Interviewer: This site on a bacterial BFN domain-containing protein mixes greasy side chains with charged ones and open backbone groups, spread over helices, strands and loops. How does a minibinder cover the nonpolar surface without stranding the polar groups?

The target sequence is: MAVHQVLMEIAGVRMDVPSAQPVVVLREVEGGRHLPIWIGTNEATSIVFAVQGIEPPRPLTHDLLLSVATAFGRTLTRVRIHTVEEGVFHAALEFSDGTVVDSRASDAIALAARTDCPILCTETVLDEAGLVMSGDGELREPSHRSGEAEQQLPPETQVEQFRDFLDNVDPEDF

The 63-residue starting binder is: QFSAYYIYILLFPLMGKFYKWLEEKGYNPDQFNPDQEMMNRLAEVLREELDRRQAEREAKEQQ

Predicted structure:
Amino acid sequence: MAVHQVLMEIAGVRMDVPSAQPVVVLREVEGGRHLPIWIGTNEATSIVFAVQGIEPPRPLTHDLLLSVATAFGRTLTRVRIHTVEEGVFHAALEFSDGTVVDSRASDAIALAARTDCPILCTETVLDEAGLVMSGDGELREPSHRSGEAEQQLPPETQVEQFRDFLDNVDPEDF
Amino acid sequence: QFSAYYIYILLFPLMGKFYKWLEEKGYNPDQFNPDQEMMNRLAEVLREELDRRQAEREAKEQQ
Repeated sequence: MAVHQVLMEIAGVRMDVPSAQPVVVLREVEGGRHLPIWIGTNEATSIVFAVQGIEPPRPLTHDLLLSVATAFGRTLTRVRIHTVEEGVFHAALEFSDGTVVDSRASDAIALAARTDCPILCTETVLDEAGLVMSGDGELREPSHRSGEAEQQLPPETQVEQFRDFLDNVDPEDF
Repeated sequence: QFSAYYIYILLFPLMGKFYKWLEEKGYNPDQFNPDQEMMNRLAEVLREELDRRQAEREAKEQQ
């Protein structure tokens, strides 16, 4: 694959409110594009743990995966997000011995966060799914004007609503 | 005191429920779109609530 590749960093994990689904956002290190990737709650938790240095009492699956690779004398050297088809991102894990393993993008990102290896993205993926940040802090398609952006609630209102929600959550949902 | 590990395990599933609760209250879901910094603040709110419930449970056990 002789495709131009772009270095990315993890910008963070946020919630896509309409879908109630977490989104990891990657950001071009030397550019203005962002790449949103819809992921599961388990993968979102794993990424946040790695990014924030949260230590679980027992290894998560992504921790275990790296331990297994180490036990066999291999280290993860980089990850690549190389294909997107109908919202499904495909990634490759590249190991120290040259082995390449197919991966979901969410898993590749969780592993990269733990190892600080480079995250690369092909120009093709960024052309298809990349967004730019507007002056109001919202991510938009490069070819679109702002259309249906809703005014965000003030931060303190968001916190107050979450507190009210938690007051009404059944103890069994904890 | 609840660890950060435990809080984040709970947070993302709870956010899904929170979104549905907001819709039931008539909020437009697009007005609540937390970024990572806001998610960290909500995680602290969750920790505070869990600590409060634990303290209440322990107080009842002393009676």

Designer: The structures and outcomes here all come from computer prediction, with no binding ever measured. The binder meets the site with two helices and the loop between them. Each trial mutates the parent, meaning the best binder so far.

Interviewer: What does Asn33→Asp do in the loop?

Designer: The variant is expected to bind about as well as the parent, which stays. Asp33 keeps a backbone hydrogen bond to target Gln152 and trades contact with target Val17 for a salt bridge to Arg14. It also sits near the target's Glu138, so repulsion may cancel the gain.

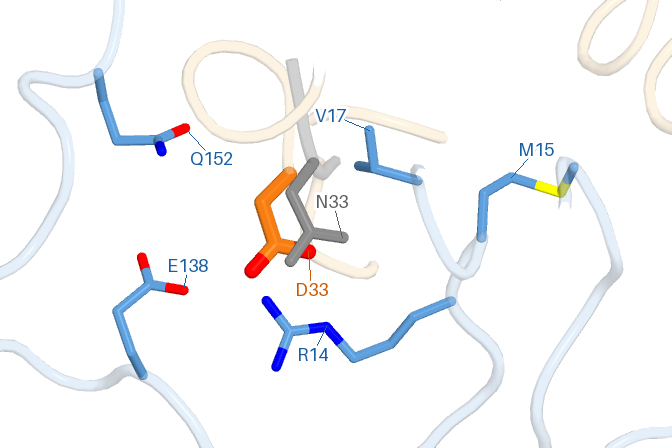
Asn33→Asp, with the old side chain gray, the new one orange, and target residues including Arg14, Glu138 and Gln152 blue. Throughout, dashed lines are the polar contacts of just the one model drawn; only those that persist from model to model count as bonds in the text.

Interviewer: And Leu50→Ile, in the second helix?

Designer: Predicted binding is essentially unchanged, so leucine stays. Both isomers rest against target Phe174, which suggests that either shape serves. The binder's Arg41 loses its salt bridge to target Glu156 at no evident cost.

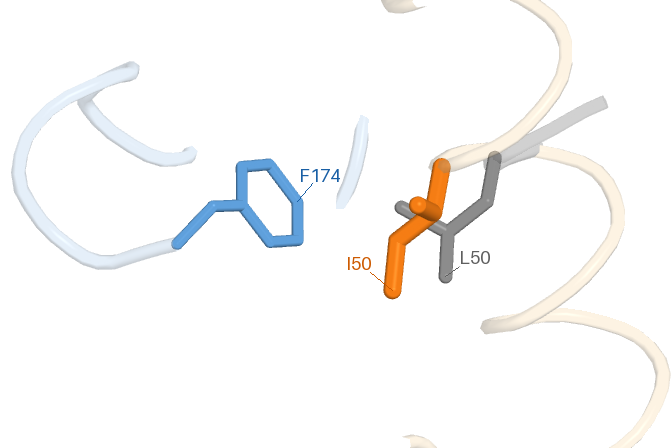
Leu50→Ile beside target Phe174.

Interviewer: What about Tyr19→Leu in the first helix, together with Pro34→Gly in the loop?

Designer: This is expected to be a stronger binder, and it becomes the parent. Leu19 keeps tyrosine's contact with target Ala20 but gives up Val17. Proline only grazed the target, whereas Gly34 forms a backbone-to-backbone hydrogen bond with target Met15. Replacing proline frees an amide NH and loosens the chain, which may allow that pairing. Neighbouring loop contacts shift too, and neither mutation can take the credit alone.

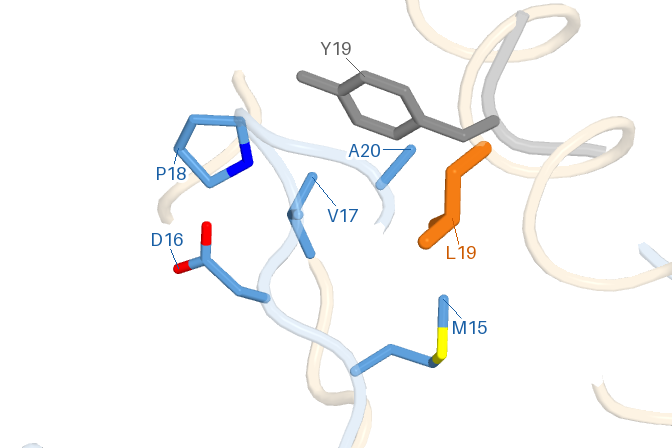
Tyr19→Leu with target Met15, Val17 and Ala20.

Interviewer: How do Pro29→Val and Gln31→Asp fare together in the loop?

Designer: They are expected to make a weaker binder, and both are dropped. Val29 makes fuller contact with target Val17, but Asp31 loses glutamine's packing and backbone hydrogen bond with target Leu153. The binder's Asn33 also lets go of target Gln152. A loosened loop is a plausible cause, though the two effects cannot be separated.

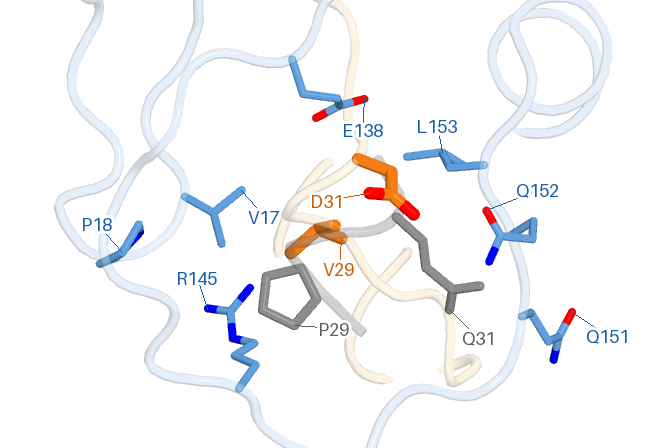
Pro29→Val and Gln31→Asp with target Val17, Gln152 and Leu153.

Interviewer: What happens with Gln36→Asp, early in the second helix?

Designer: Neither a stronger nor a weaker binder is expected, and the parent stands. Glutamine hydrogen-bonds to the backbone of target Val13, while the shorter aspartate only skims that strand. The bond appears dispensable in this parent.

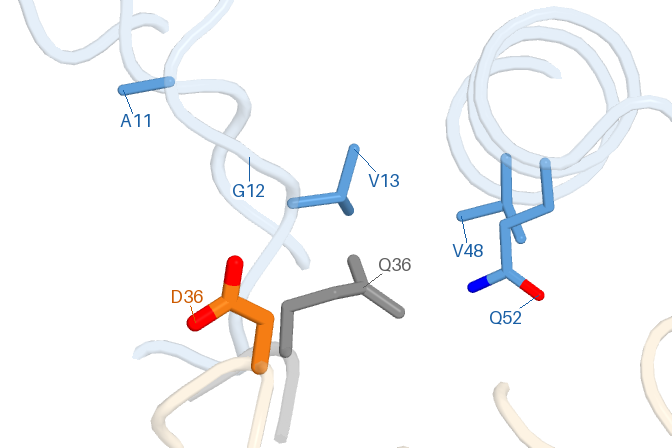
Gln36→Asp near target Gly12, Val13 and Gln52.

Interviewer: And Leu19→Ile?

Designer: The prediction is a stronger binder, so Ile19 is carried forward. Leucine lay against target Ala20, and isoleucine reaches the target's Met15 as well. Branching closer to the backbone seems to fit this nonpolar patch better, even though the binder's Asn33 loses a hydrogen bond to target Gln152.

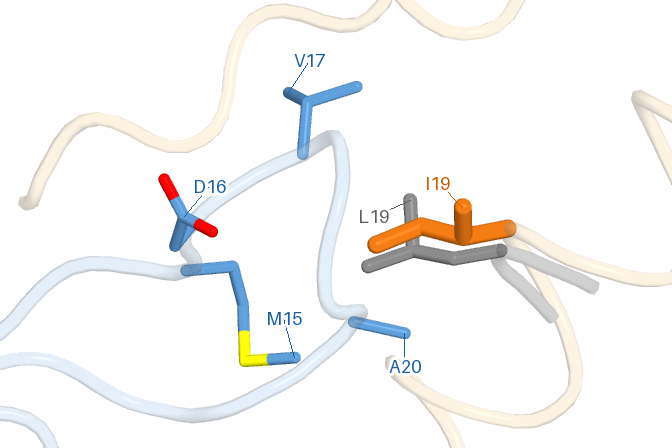
Leu19→Ile with target Met15, Val17 and Ala20.

Interviewer: What comes of Phe12→Tyr in the first helix?

Designer: It is expected to be a weaker binder, so phenylalanine stays. Phe12 nestles among the target's Val13, Met15, Pro22, Thr41, Ala44, Thr45 and Val48. Tyrosine keeps all but Thr45, and the binder's Tyr8 loses a backbone hydrogen bond to that same threonine. The added hydroxyl probably fits poorly in a largely nonpolar pocket, shedding water without gaining a partner.

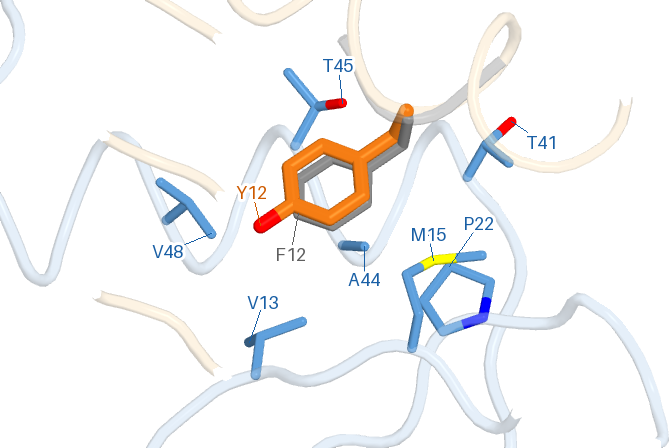
Phe12→Tyr among target Val13, Met15, Pro22, Thr41, Ala44, Thr45 and Val48.

Interviewer: Back in the loop, what does Gly34→Phe do?

Designer: A much stronger binder is expected, and this is the new parent. The backbone hydrogen bond to target Met15 survives, and the ring now covers the target's Met15 and Val17, where glycine had no side chain to offer. Burying that surface is the likely gain. Nearby, binder Phe32 picks up target Gln161, and binder Asn33 hydrogen-bonds to target Arg14.

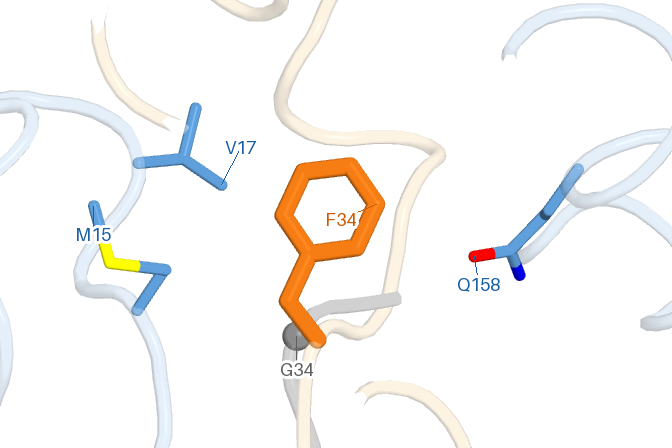
Gly34→Phe with target Met15, Val17 and Gln158.

Interviewer: How about Leu11→Val with Arg41→Lys, one in each helix?

Designer: That pair is predicted to give a weaker binder and is set aside. Leu11 brushed target Phe162, while valine makes no lasting contact, and Lys41 fails to keep arginine's salt bridge to target Glu156. Binder Ile9 and Leu10 also lose their target contacts. The same bridge vanished harmlessly with Leu50→Ile, so its loss may not be the whole explanation.

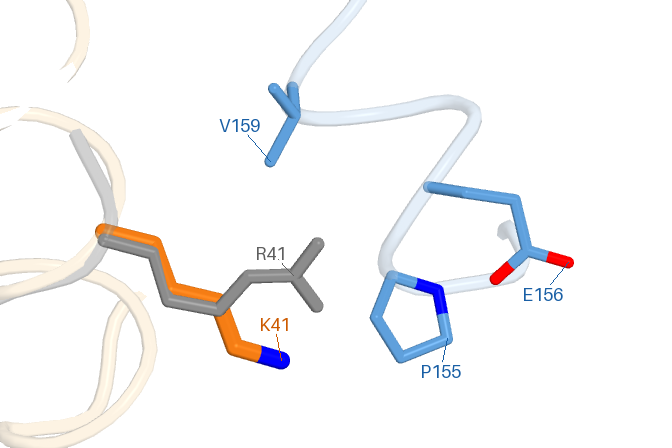
Arg41→Lys near target Pro155, Glu156 and Val159.

Interviewer: And Ile9→Pro with Lys60→Arg?

Designer: Expected binding stays about level, and neither is kept. Proline preserves isoleucine's contact with target Phe49 and adds Thr45, while binder Ile19 slips off target Met15. Proline often strains a helix, so its nonpolar contacts may be compensating. Position 60 has no stable contact with the target either way.

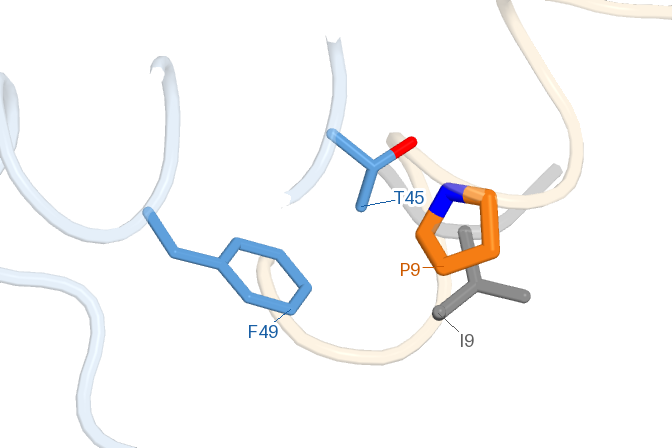
Ile9→Pro with target Thr45 and Phe49.

Interviewer: What about Gln62→Asn, near the binder's C-terminus?

Designer: It is expected to be an equally good binder, and the parent is unchanged. Neither amide settles against the target, so shortening the side chain presumably leaves the interface alone.

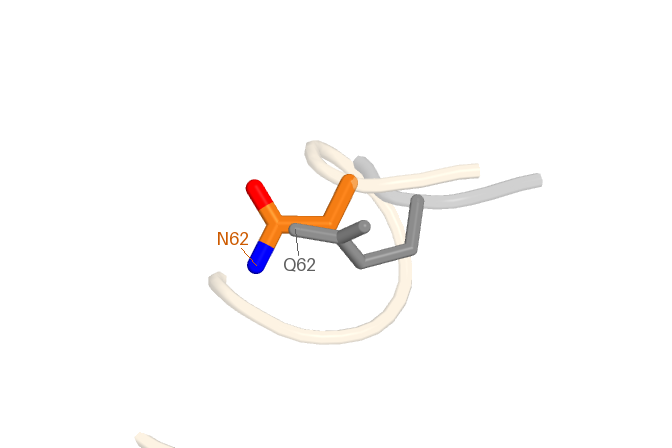
Gln62→Asn, with no target residue close enough to draw.

Interviewer: What does Ile19→Gln do?

Designer: This variant is expected to be a much weaker binder, so Ile19 remains. In this parent, isoleucine touches the target's Met15, Val17 and Ala20. Glutamine keeps the latter two and even hydrogen-bonds to the Val17 backbone, but loses Met15, and binder Pro29 comes away from target Val17. The new bond apparently cannot pay for placing a polar amide in a greasy patch.

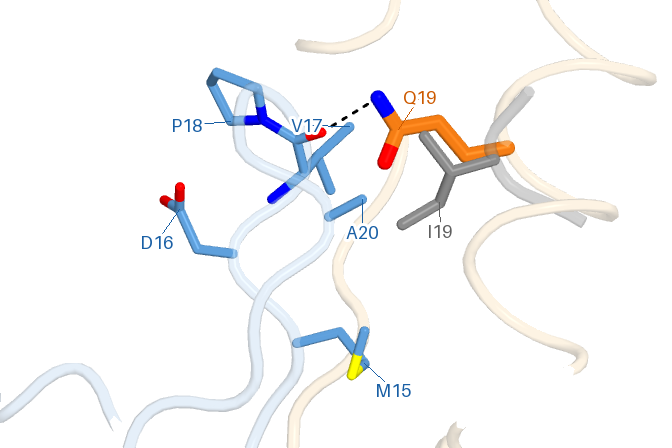
Ile19→Gln with target Met15, Val17 and Ala20.

Interviewer: And Lys17→Tyr, on the same helix?

Designer: No real change in binding is predicted, and lysine stays. Both side chains lie against target Phe165, but tyrosine gives up the salt bridge to target Asp173. Either that charge pair is worth little or the ring makes up for it.

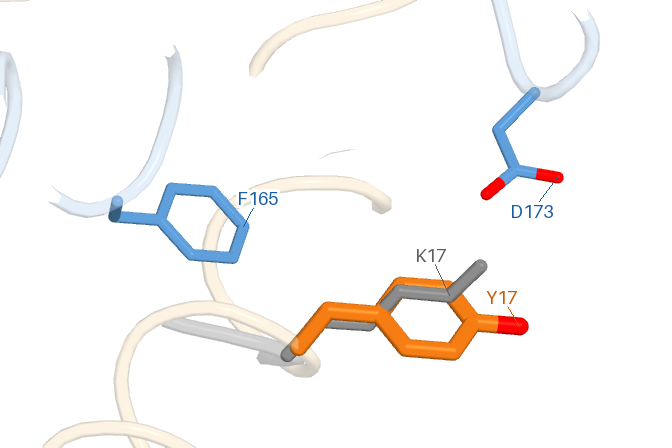
Lys17→Tyr beside target Phe165 and Asp173.

Interviewer: How does Leu10→Lys turn out?

Designer: A weaker binder is expected, and leucine is retained. Lysine still reaches target Phe174, but the binder's Arg53 loses its hydrogen bond to the backbone of target Val169. A flexible, charged side chain is probably a poorer cover for that ring than leucine.

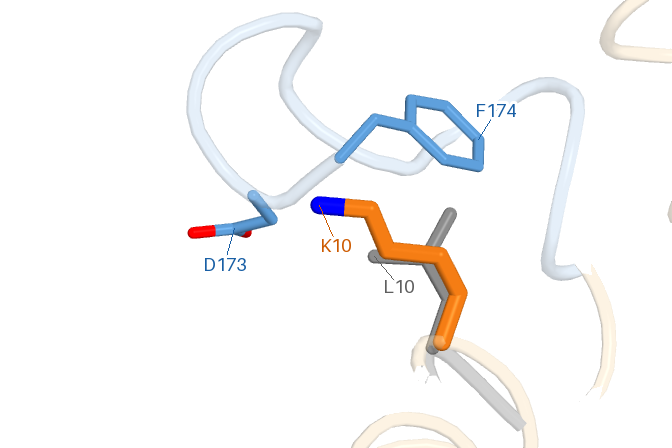
Leu10→Lys near target Asp173 and Phe174.

Interviewer: What about Met38→Arg in the second helix?

Designer: In the prediction it binds much like the parent, so it is not adopted. Arginine keeps methionine's contacts with target Pro155 and Gln158 and adds a hydrogen bond to the latter. Losses elsewhere may offset that, including the links from binder Asn33 to target Arg14 and from binder Arg41 to target Glu156.

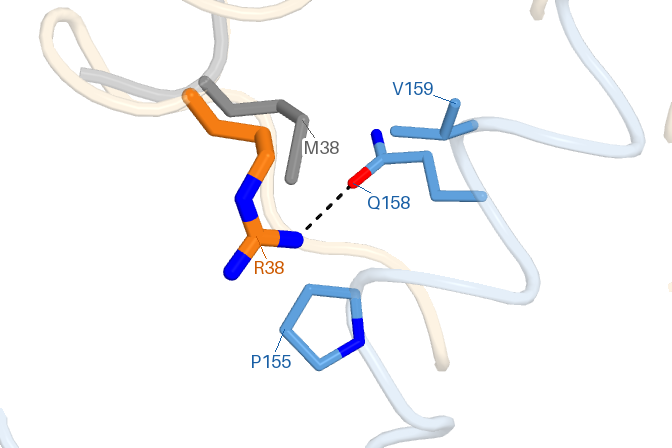
Met38→Arg with target Pro155, Gln158 and Val159.

Interviewer: And Ile9→His?

Designer: Histidine is expected to make a weaker binder, so Ile9 stays. It loses the contact with target Phe49 and only grazes the target's Asn42 and Thr45. Proline kept Phe49 and was tolerated in its paired trial, which suggests that nonpolar contact with this ring is what matters here.

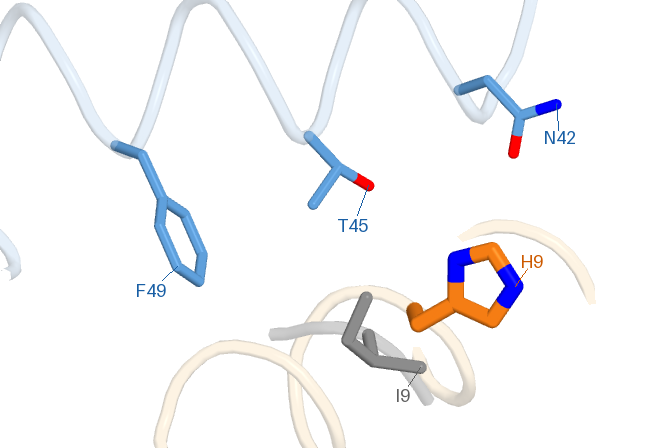
Ile9→His near target Asn42, Thr45 and Phe49.

Interviewer: What happens with Phe18→Trp in the first helix?

Designer: The expectation is a far weaker binder, and the mutation is dropped. Both rings meet the target's Gln161, Phe162 and Phe165, and although binder Asn33 loses its hydrogen bond to target Arg14, the contacts do not explain so large a fall. The bigger ring may simply fit badly against this target helix.

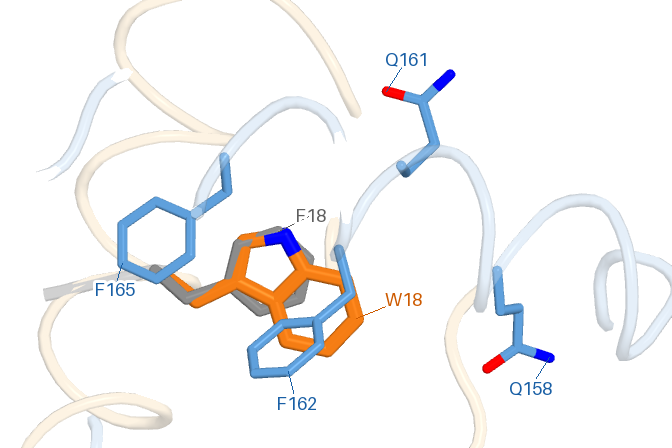
Phe18→Trp with target Gln161, Phe162 and Phe165.

Interviewer: How about Gln36→Leu?

Designer: It is predicted to be a weaker binder, so glutamine stays. Leucine loses the hydrogen bond to target Val13 and most of the contact with it. Aspartate lost that bond without penalty in an earlier parent, so the bond alone is an unlikely cause. The position may prefer a polar residue to a greasy one with little to lean on.

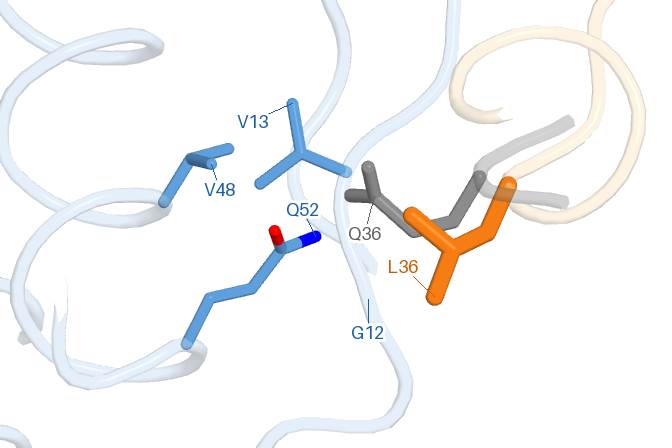
Gln36→Leu near target Gly12, Val13 and Gln52.

Interviewer: And Phe32→Lys in the loop?

Designer: That is expected to be a much weaker binder, and the parent stands. Phe32 sits against the target's Leu153, Gln158 and Gln161. The lysine variant cannot be placed reliably on the target, so its contacts are unknown. One reasonable inference is that the ring helps seat the loop.

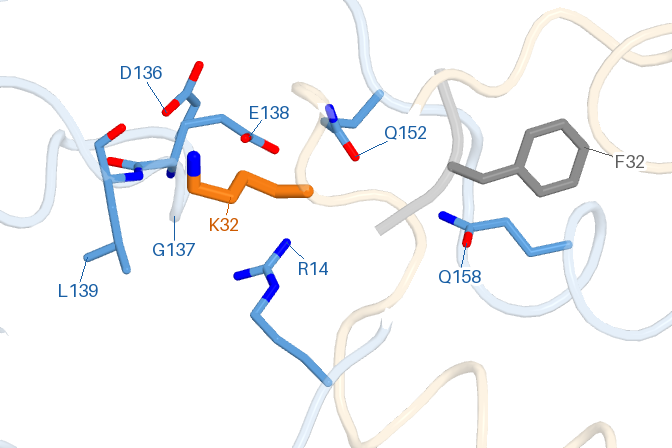
Phe32→Lys, laid onto the parent's pose, with target residues including Arg14, Glu138, Gln152 and Gln158.

Interviewer: Which design comes out best overall?

Designer: The parent that emerged from Gly34→Phe. It differs from the start by Tyr19→Ile and Pro34→Phe, its interface is modelled with confidence, and it is expected to be a much stronger binder than the starting design.

Its sequence is: QFSAYYIYILLFPLMGKFIKWLEEKGYNPDQFNFDQEMMNRLAEVLREELDRRQAEREAKEQQ

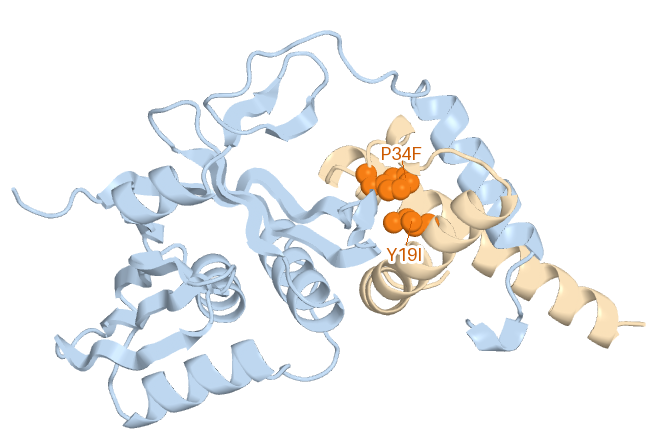
The whole final complex, with the target pale blue, the binder pale orange, and the side chains changed by Tyr19→Ile and Pro34→Phe as orange spheres.

Interviewer: So what does this target want from a binder?

Designer: The predictions favor well-fitted nonpolar cover for the target's Met15, Val17 and Ala20. On the binder, that means isoleucine at 19 and phenylalanine at 34, with the backbone at 34 hydrogen-bonded to the target strand. They also favor keeping the binder's Phe12 in its pocket, Phe18 against target Phe162 and Phe165, and Phe32 beside target Leu153. Binder positions 9 and 10 do best with nonpolar side chains, facing target Phe49 and Phe174 respectively, and position 36 with a polar one.

There is more latitude at binder positions 17, 33, 38 and 50 and near the C-terminus, and a new salt bridge or side-chain hydrogen bond does not by itself bring a predicted gain. The things to avoid are polar or charged groups at the nonpolar anchors, larger rings at 12 and 18, and loop changes that give up the backbone pairing with target Leu153.